Student: What chemical problem does this site pose for a nanobody?

Tutor: The target, a DUF2267 domain-containing protein from Nostocales, offers a mostly helical surface where leucines and isoleucines lie among glutamates, threonines and an arginine. A binder has to cover the greasy parts while leaving the polar groups either a partner or access to water.

Student: Here are the sequences, each numbered sequentially along its chain, with no antibody numbering scheme.

Target: MQYEEFITHVQSLALSDSRVEAERATRATLETIQERIPAEEVQALAEQLPGEIRNYLETSQGQPGQIFNLQEFINRTSQKENIEPTTAAIHVRAVFAVLQNAVVPEKFASFHAYFSHDYEELFTSASSSEVST

Starting nanobody: QVQLVESGGGLVQPGGRLRLSCAASGFTFSSAFMQWYRQSPGTERELVAAILSLSGWKDYGDSVKGRFTISRDNAKTTVYLEMNSLKPEDTATYYCSALYGMSAYWGRGTQVTVSS

Here is the predicted structure of the unmutated complex.
Amino acid sequence: MQYEEFITHVQSLALSDSRVEAERATRATLETIQERIPAEEVQALAEQLPGEIRNYLETSQGQPGQIFNLQEFINRTSQKENIEPTTAAIHVRAVFAVLQNAVVPEKFASFHAYFSHDYEELFTSASSSEVST
Amino acid sequence: QVQLVESGGGLVQPGGRLRLSCAASGFTFSSAFMQWYRQSPGTERELVAAILSLSGWKDYGDSVKGRFTISRDNAKTTVYLEMNSLKPEDTATYYCSALYGMSAYWGRGTQVTVSS
């Protein structure tokens, strides 16, 4: 998946008319991911991503390997975008869904394993495989 | 097929209250991000409230905090918006939205009009 396709999917899932907003959402979410997972997993994730998306992870200045819950993840992303937390939650969910489709299943499963149970909504709501009753 | 059907809109006086409902079908409701948006003619669509299922997380746009409450009933596959202390600036079409998988879904909207 190339940069333009990645951002187009994020924009669609963010319910946004603004490509710039989708790019900021992508950057902010990936910077928050960089803080949340170990440095070696950041590198492994970055290798699966197209150049400019990869650069968001590789140039991020945050301390990797921090442990925090979903609410803090949303709050950090909100602060990085300078937007309300409600909008940041939608952006975070959008980027996670696109990541699941951009990254090979084995590498995405490795990434998923670093997140506590309270994040599970991001991973299950991003999946298209669930059957509705 | 996914369906989101809003109801409960209408005409109300300032200071009044309404309860909006959004009945959902065609997807695993308990796994979806659910939100309410609103839009007045000539303006951008505004996020009003969002609710997660698993964490109990919910939050509101600044303009409605303290007046509106979002909730969900997973057994009835329905999301609600309780609107209190309504103001003329709350006049809009209110849309239910769901984020599930790689897709975003919208209802057709319900009109709320606040006027004396």

How should I read the results?

Tutor: All structures and binding effects here are predictions, and experiments might show something different. Each trial is compared with the incumbent, the best design so far.

Student: The first trial is W57->S in CDR2. The tryptophan lies against the target's Q71, I74 and A89, and hydrogen-bonds to Q71.

Tutor: Computed binding goes down sharply, and the variant has no reliable docked position. Serine probably cannot replace the broad surface that the indole ring lays over these helical residues.

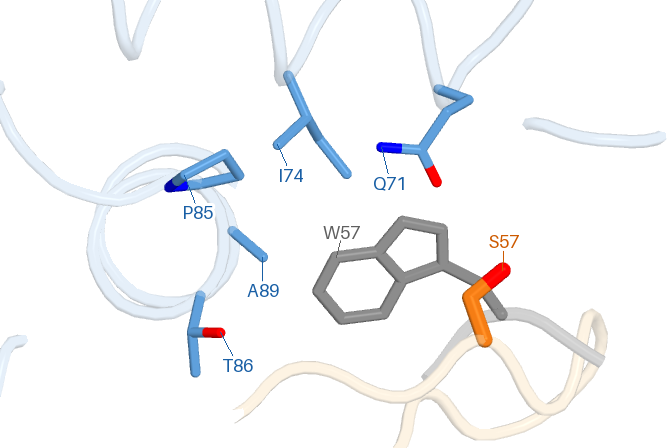
W57->S near the target's Q71, I74 and A89, with the old side chain gray, the new one orange and target residues blue. These views use one predicted model apiece and draw its polar contacts as dashes; some don't hold up in repeat predictions, and the text doesn't count them.

Student: What about Y100->L in CDR3? The tyrosine only grazes the target's R93, E130 and V131.

Tutor: Computed binding goes up, making this the incumbent. Leucine rests against the target's S128, while the binder's S31 and F33 reach target S125. Binder F33, L47 and L54 lose contact with A89, I90 and E120 respectively. The ring may have been a poor fit, though with so much shifting the cause is uncertain.

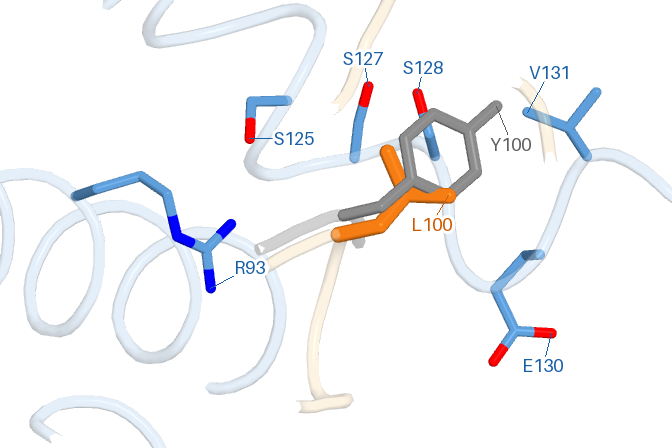
Y100->L with the target's R93, S125, S128, E130 and V131.

Student: Then L100->E replaces that leucine, which touches the target's S128, with an acid.

Tutor: Up goes computed binding again, and E100 is carried forward. It just brushes the target's R93, and binder L99 gains target L13, while the S125 contacts and F33's contact with target L122 disappear. A negative charge near arginine may help, but no salt bridge appears, so that is only an inference.

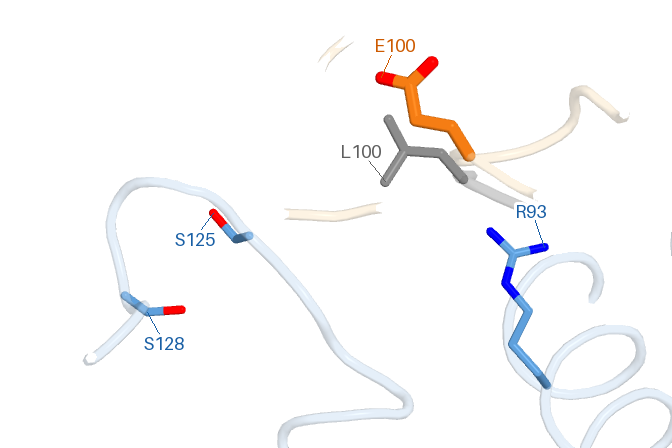
L100->E with the target's R93, S125 and S128.

Student: Next is S53->N in CDR2. This serine hydrogen-bonds to the target's E121 through both backbone and side chain.

Tutor: Computed binding goes down, so serine stays. Asparagine keeps the backbone bond but loses the other. Its longer amide probably fits less well beside the glutamate than a compact hydroxyl does.

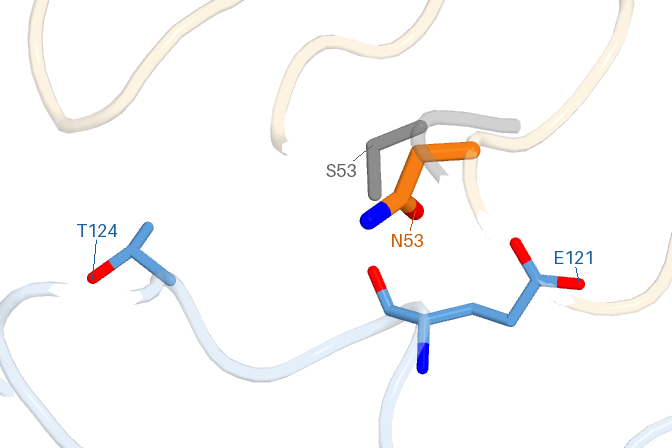
S53->N beside the target's E121 and T124.

Student: And D59->Q, also in CDR2? The aspartate sits against the target's T86 and hydrogen-bonds to it.

Tutor: The result is a large drop in computed binding. Glutamine still touches T86 but makes no hydrogen bond, and binder L47 loses target T87. A polar group held at the interface without a partner may be costly.

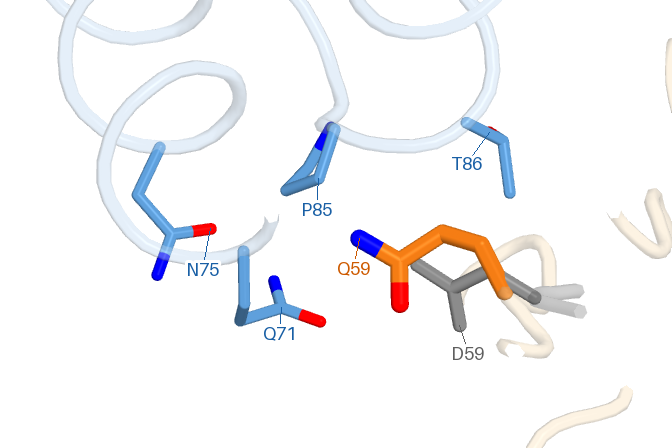
D59->Q with the target's Q71, N75, P85 and T86.

Student: In CDR3, what does G101->L do? The glycine's backbone hydrogen-bonds to the target's R93.

Tutor: It sends computed binding far down, with no trustworthy placement of the nanobody. Leucine might disturb the loop around that bond, but there are no dependable contacts to check this against.

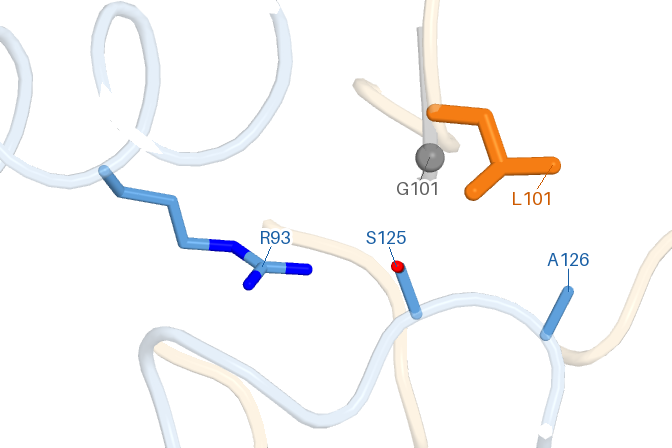
G101->L near the target's R93, S125 and A126.

Student: Now D59->L, again replacing the aspartate that touches and hydrogen-bonds to the target's T86.

Tutor: Computed binding goes up, and L59 joins E100 in the incumbent. Leucine lies against T86 and binder M102 gains target L13, although W57 loses its bond to Q71 and its contact with A89. Both glutamine and leucine give up the T86 hydrogen bond, so its loss alone cannot decide the result. Leucine plausibly suits the threonine's methyl group and leaves no polar group stranded.

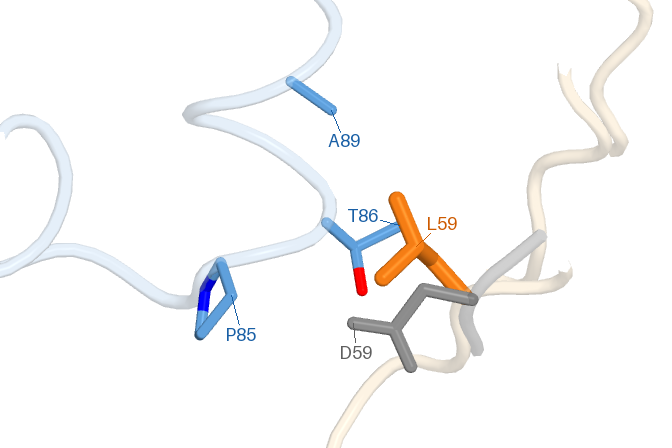
D59->L with the target's P85, T86 and A89.

Student: How does S30->R fare in CDR1? The serine has only a faint contact with the target's E130.

Tutor: Computed binding is essentially unchanged, and the incumbent stands. Arginine finds no lasting partner on the target. It probably stays in water, so an opposite charge nearby does not guarantee a salt bridge.

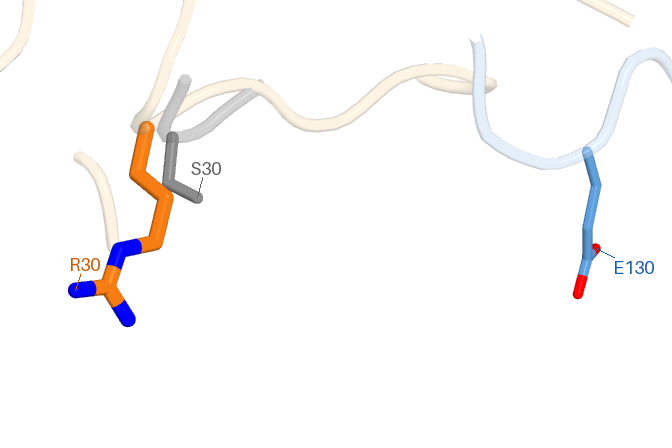
S30->R near the target's E130.

Student: L52->R puts an arginine in CDR2, where leucine presses against the target's E121.

Tutor: Here computed binding falls steeply, and the complex has no dependable arrangement. Leucine may be covering the glutamate's carbon stem in a space that cannot take a long, charged side chain.

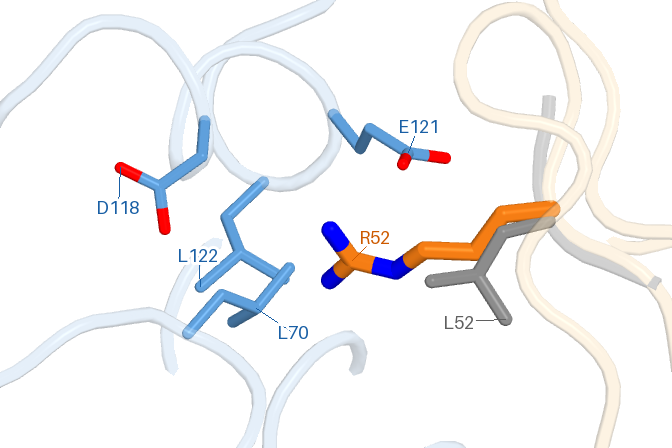
L52->R, laid onto the earlier design's pose, with the target's L70, D118, E121 and L122.

Student: What happens with A50->P? This CDR2 alanine is only lightly in touch with the target's T86 and I90.

Tutor: Computed binding goes down a long way. Proline does contact T86, but binder Y60 loses its backbone bond to that residue, F33 loses E121 and L47 loses T87. Proline has no backbone NH and may distort the strand that positions those neighbours.

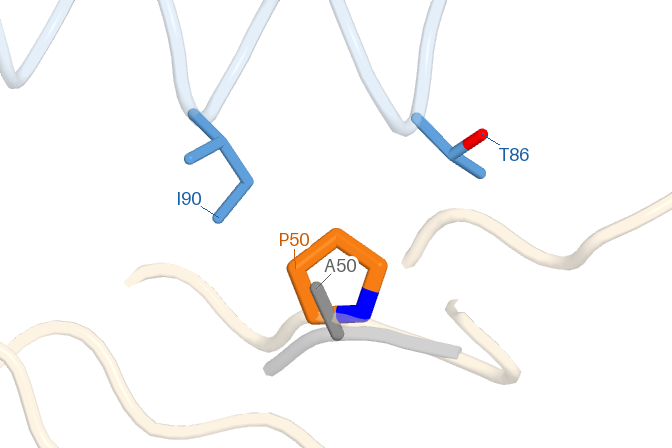
A50->P beside the target's T86 and I90.

Student: Then comes L99->P in CDR3. The leucine contacts the target's L13, L15, I90 and R93.

Tutor: There is a large fall in computed binding, and no convincing docked structure. Leucine bridges a hydrophobic patch, and proline probably both fails to reach across it and constrains the loop.

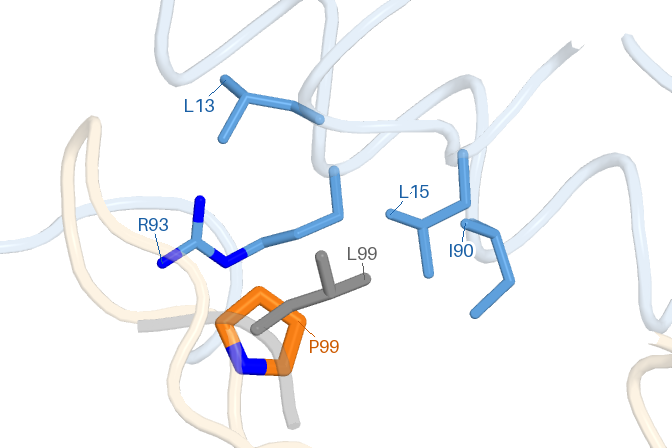
L99->P with the target's L13, L15, I90 and R93.

Student: And Q35->V, at the end of CDR1? The glutamine lies against the target's L15.

Tutor: Computed binding goes down. Valine leaves L15 and scarcely reaches target I90. Binder L99 and M102 both lose L13 and L47 loses T87, despite a new salt bridge from binder R45 to target D17. Reach seems to matter more here than greasiness.

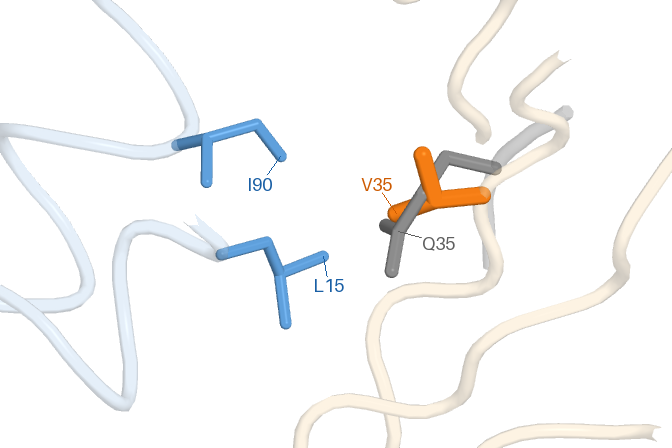
Q35->V with the target's L15 and I90.

Student: Next, L54->T in CDR2. The leucine touches the target's E120 and E121, and its backbone hydrogen-bonds to E121.

Tutor: Computed binding holds about level, so the incumbent keeps leucine. Threonine retains the backbone bond and the E121 contact but drops E120, while binder L59 picks up target P85. The backbone may be doing most of the work at this position.

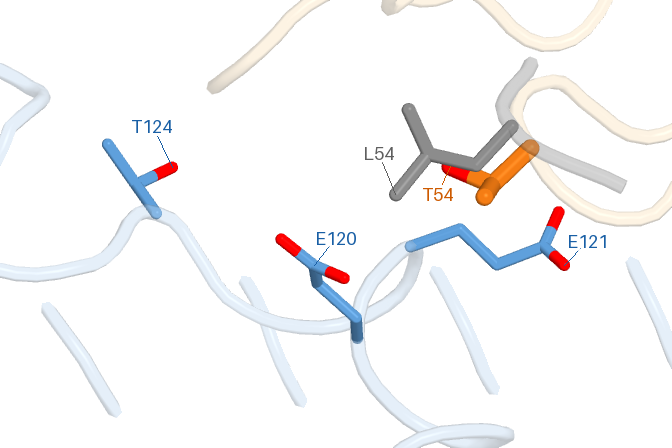
L54->T near the target's E120, E121 and T124.

Student: What about F33->D in CDR1? The ring rests against the target's R93 and E121.

Tutor: Computed binding drops heavily, and the nanobody cannot be placed with confidence. Aspartate could in principle pair with R93, but it removes a broad flat surface and brings negative charge toward E121. Either could be responsible.

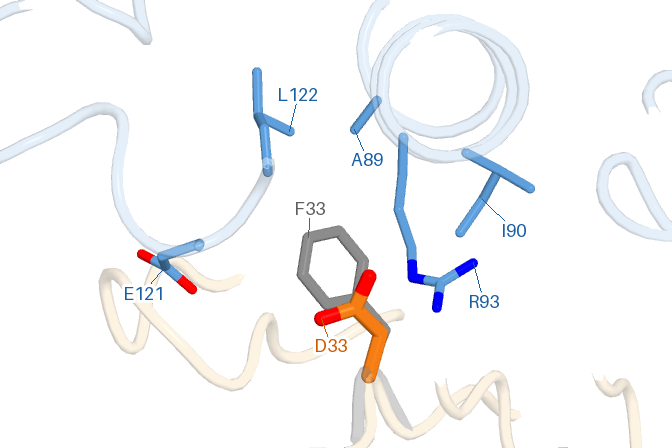
F33->D, laid onto the earlier design's pose, with the target's A89, I90, R93, E121 and L122.

Student: S53->I returns to the CDR2 serine, which in this incumbent bonds to the target's E121 through its backbone alone.

Tutor: Down goes computed binding, by a large margin, with no settled binding position. Together with the asparagine result, this suggests that larger side chains crowd the turn facing E121, and that a branched, nonpolar one is especially unsuitable.

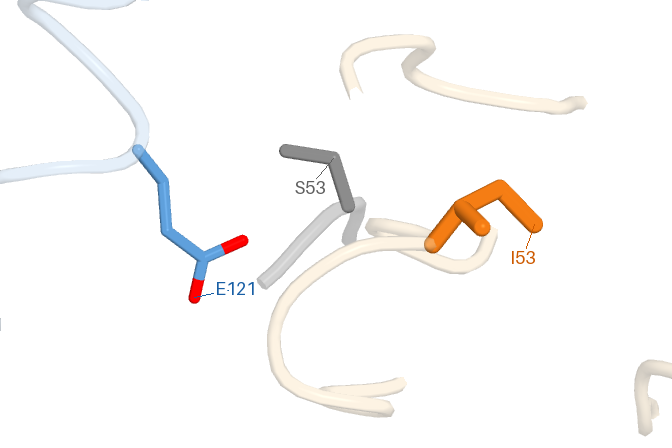
S53->I, laid onto the earlier design's pose, beside the target's E121.

Student: Now A104->T in CDR3, where alanine just skims the target's S12, L13 and L15.

Tutor: Computed binding goes down sharply. Threonine hydrogen-bonds to the backbone of L13 and touches L13 and L15. Binder Q35 gains I90, and R45 gains L15 contact and a salt bridge to D17. However, binder L99 loses L15 and I90. The added bulk may pry that leucine off its patch, costing more than the new contacts return.

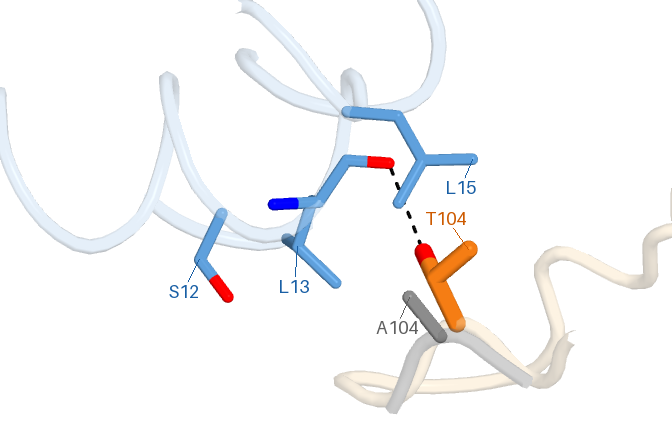
A104->T with the target's S12, L13 and L15.

Student: What does G101->Y do to the CDR3 position whose backbone bonds to the target's R93?

Tutor: It leaves computed binding about where it was, and glycine is retained. Tyrosine preserves the bond and lies against the target's A97, Q100, S125 and A126, for no net gain. Size alone therefore cannot explain the leucine result. The contacts do not settle the difference, and the two were tried on different incumbents.

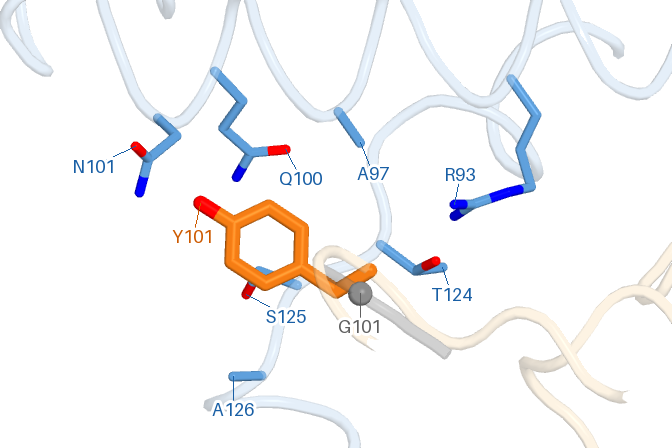
G101->Y with the target's R93, A97, Q100, S125 and A126.

Student: And L52->H, replacing the CDR2 leucine that lies against the target's E121?

Tutor: Computed binding goes far down, and no credible pose emerges. Arginine and histidine differ in shape but are both polar, which suggests this spot needs a nonpolar side chain. The target's L70 and L122 are nearby.

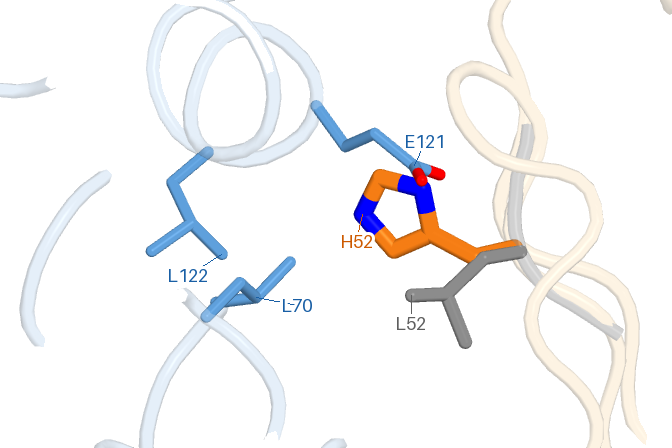
L52->H, laid onto the earlier design's pose, with the target's L70, E121 and L122.

Student: Which design comes out best overall?

Tutor: The one carrying D59->L + Y100->E. Its computed binding is far above that of the start, and its interface is predicted with confidence.

Final nanobody: QVQLVESGGGLVQPGGRLRLSCAASGFTFSSAFMQWYRQSPGTERELVAAILSLSGWKLYGDSVKGRFTISRDNAKTTVYLEMNSLKPEDTATYYCSALEGMSAYWGRGTQVTVSS

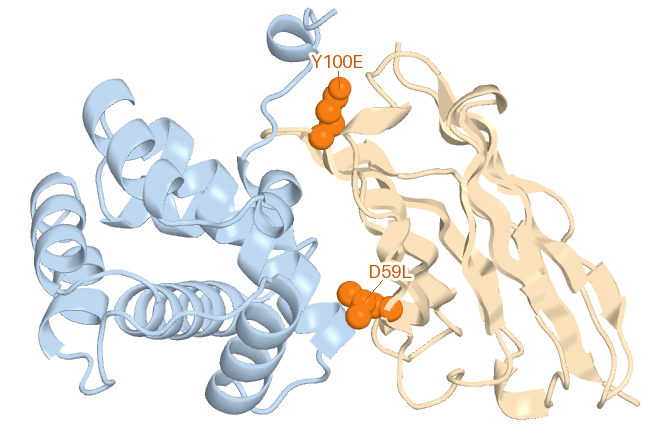
The final complex, with the target pale blue, the binder pale orange and the side chains that differ from the start as orange spheres.

Student: So what does this target want from a binder?

Tutor: The predictions favor good coverage of the target's L13, L15 and I90. Binder L99 spans that patch, with Q35, Y37 and W106 around L15 and M102 reaching from L13 to A97 and V98. They also favor large rings at binder positions 33, against R93 and E121, and 57, against Q71 and I74. Leucine suits position 52 beside E121 and position 59 against T86, and glutamate is the best of the residues tried at 100.

Backbone hydrogen bonds run from binder 53 to 55 to target E121, from 60 to T86 and from 101 to R93, and appear worth preserving. Small residues are favored at 53 and 104, while 30 and 54 tolerate the changes tried, and 101 accepts tyrosine but not leucine. The predictions argue against proline at 50 or 99, polar replacements at 52, glutamine at 59, shrinking 33, 35 or 57, and any new contact that comes at the expense of L99's hold on the hydrophobic patch.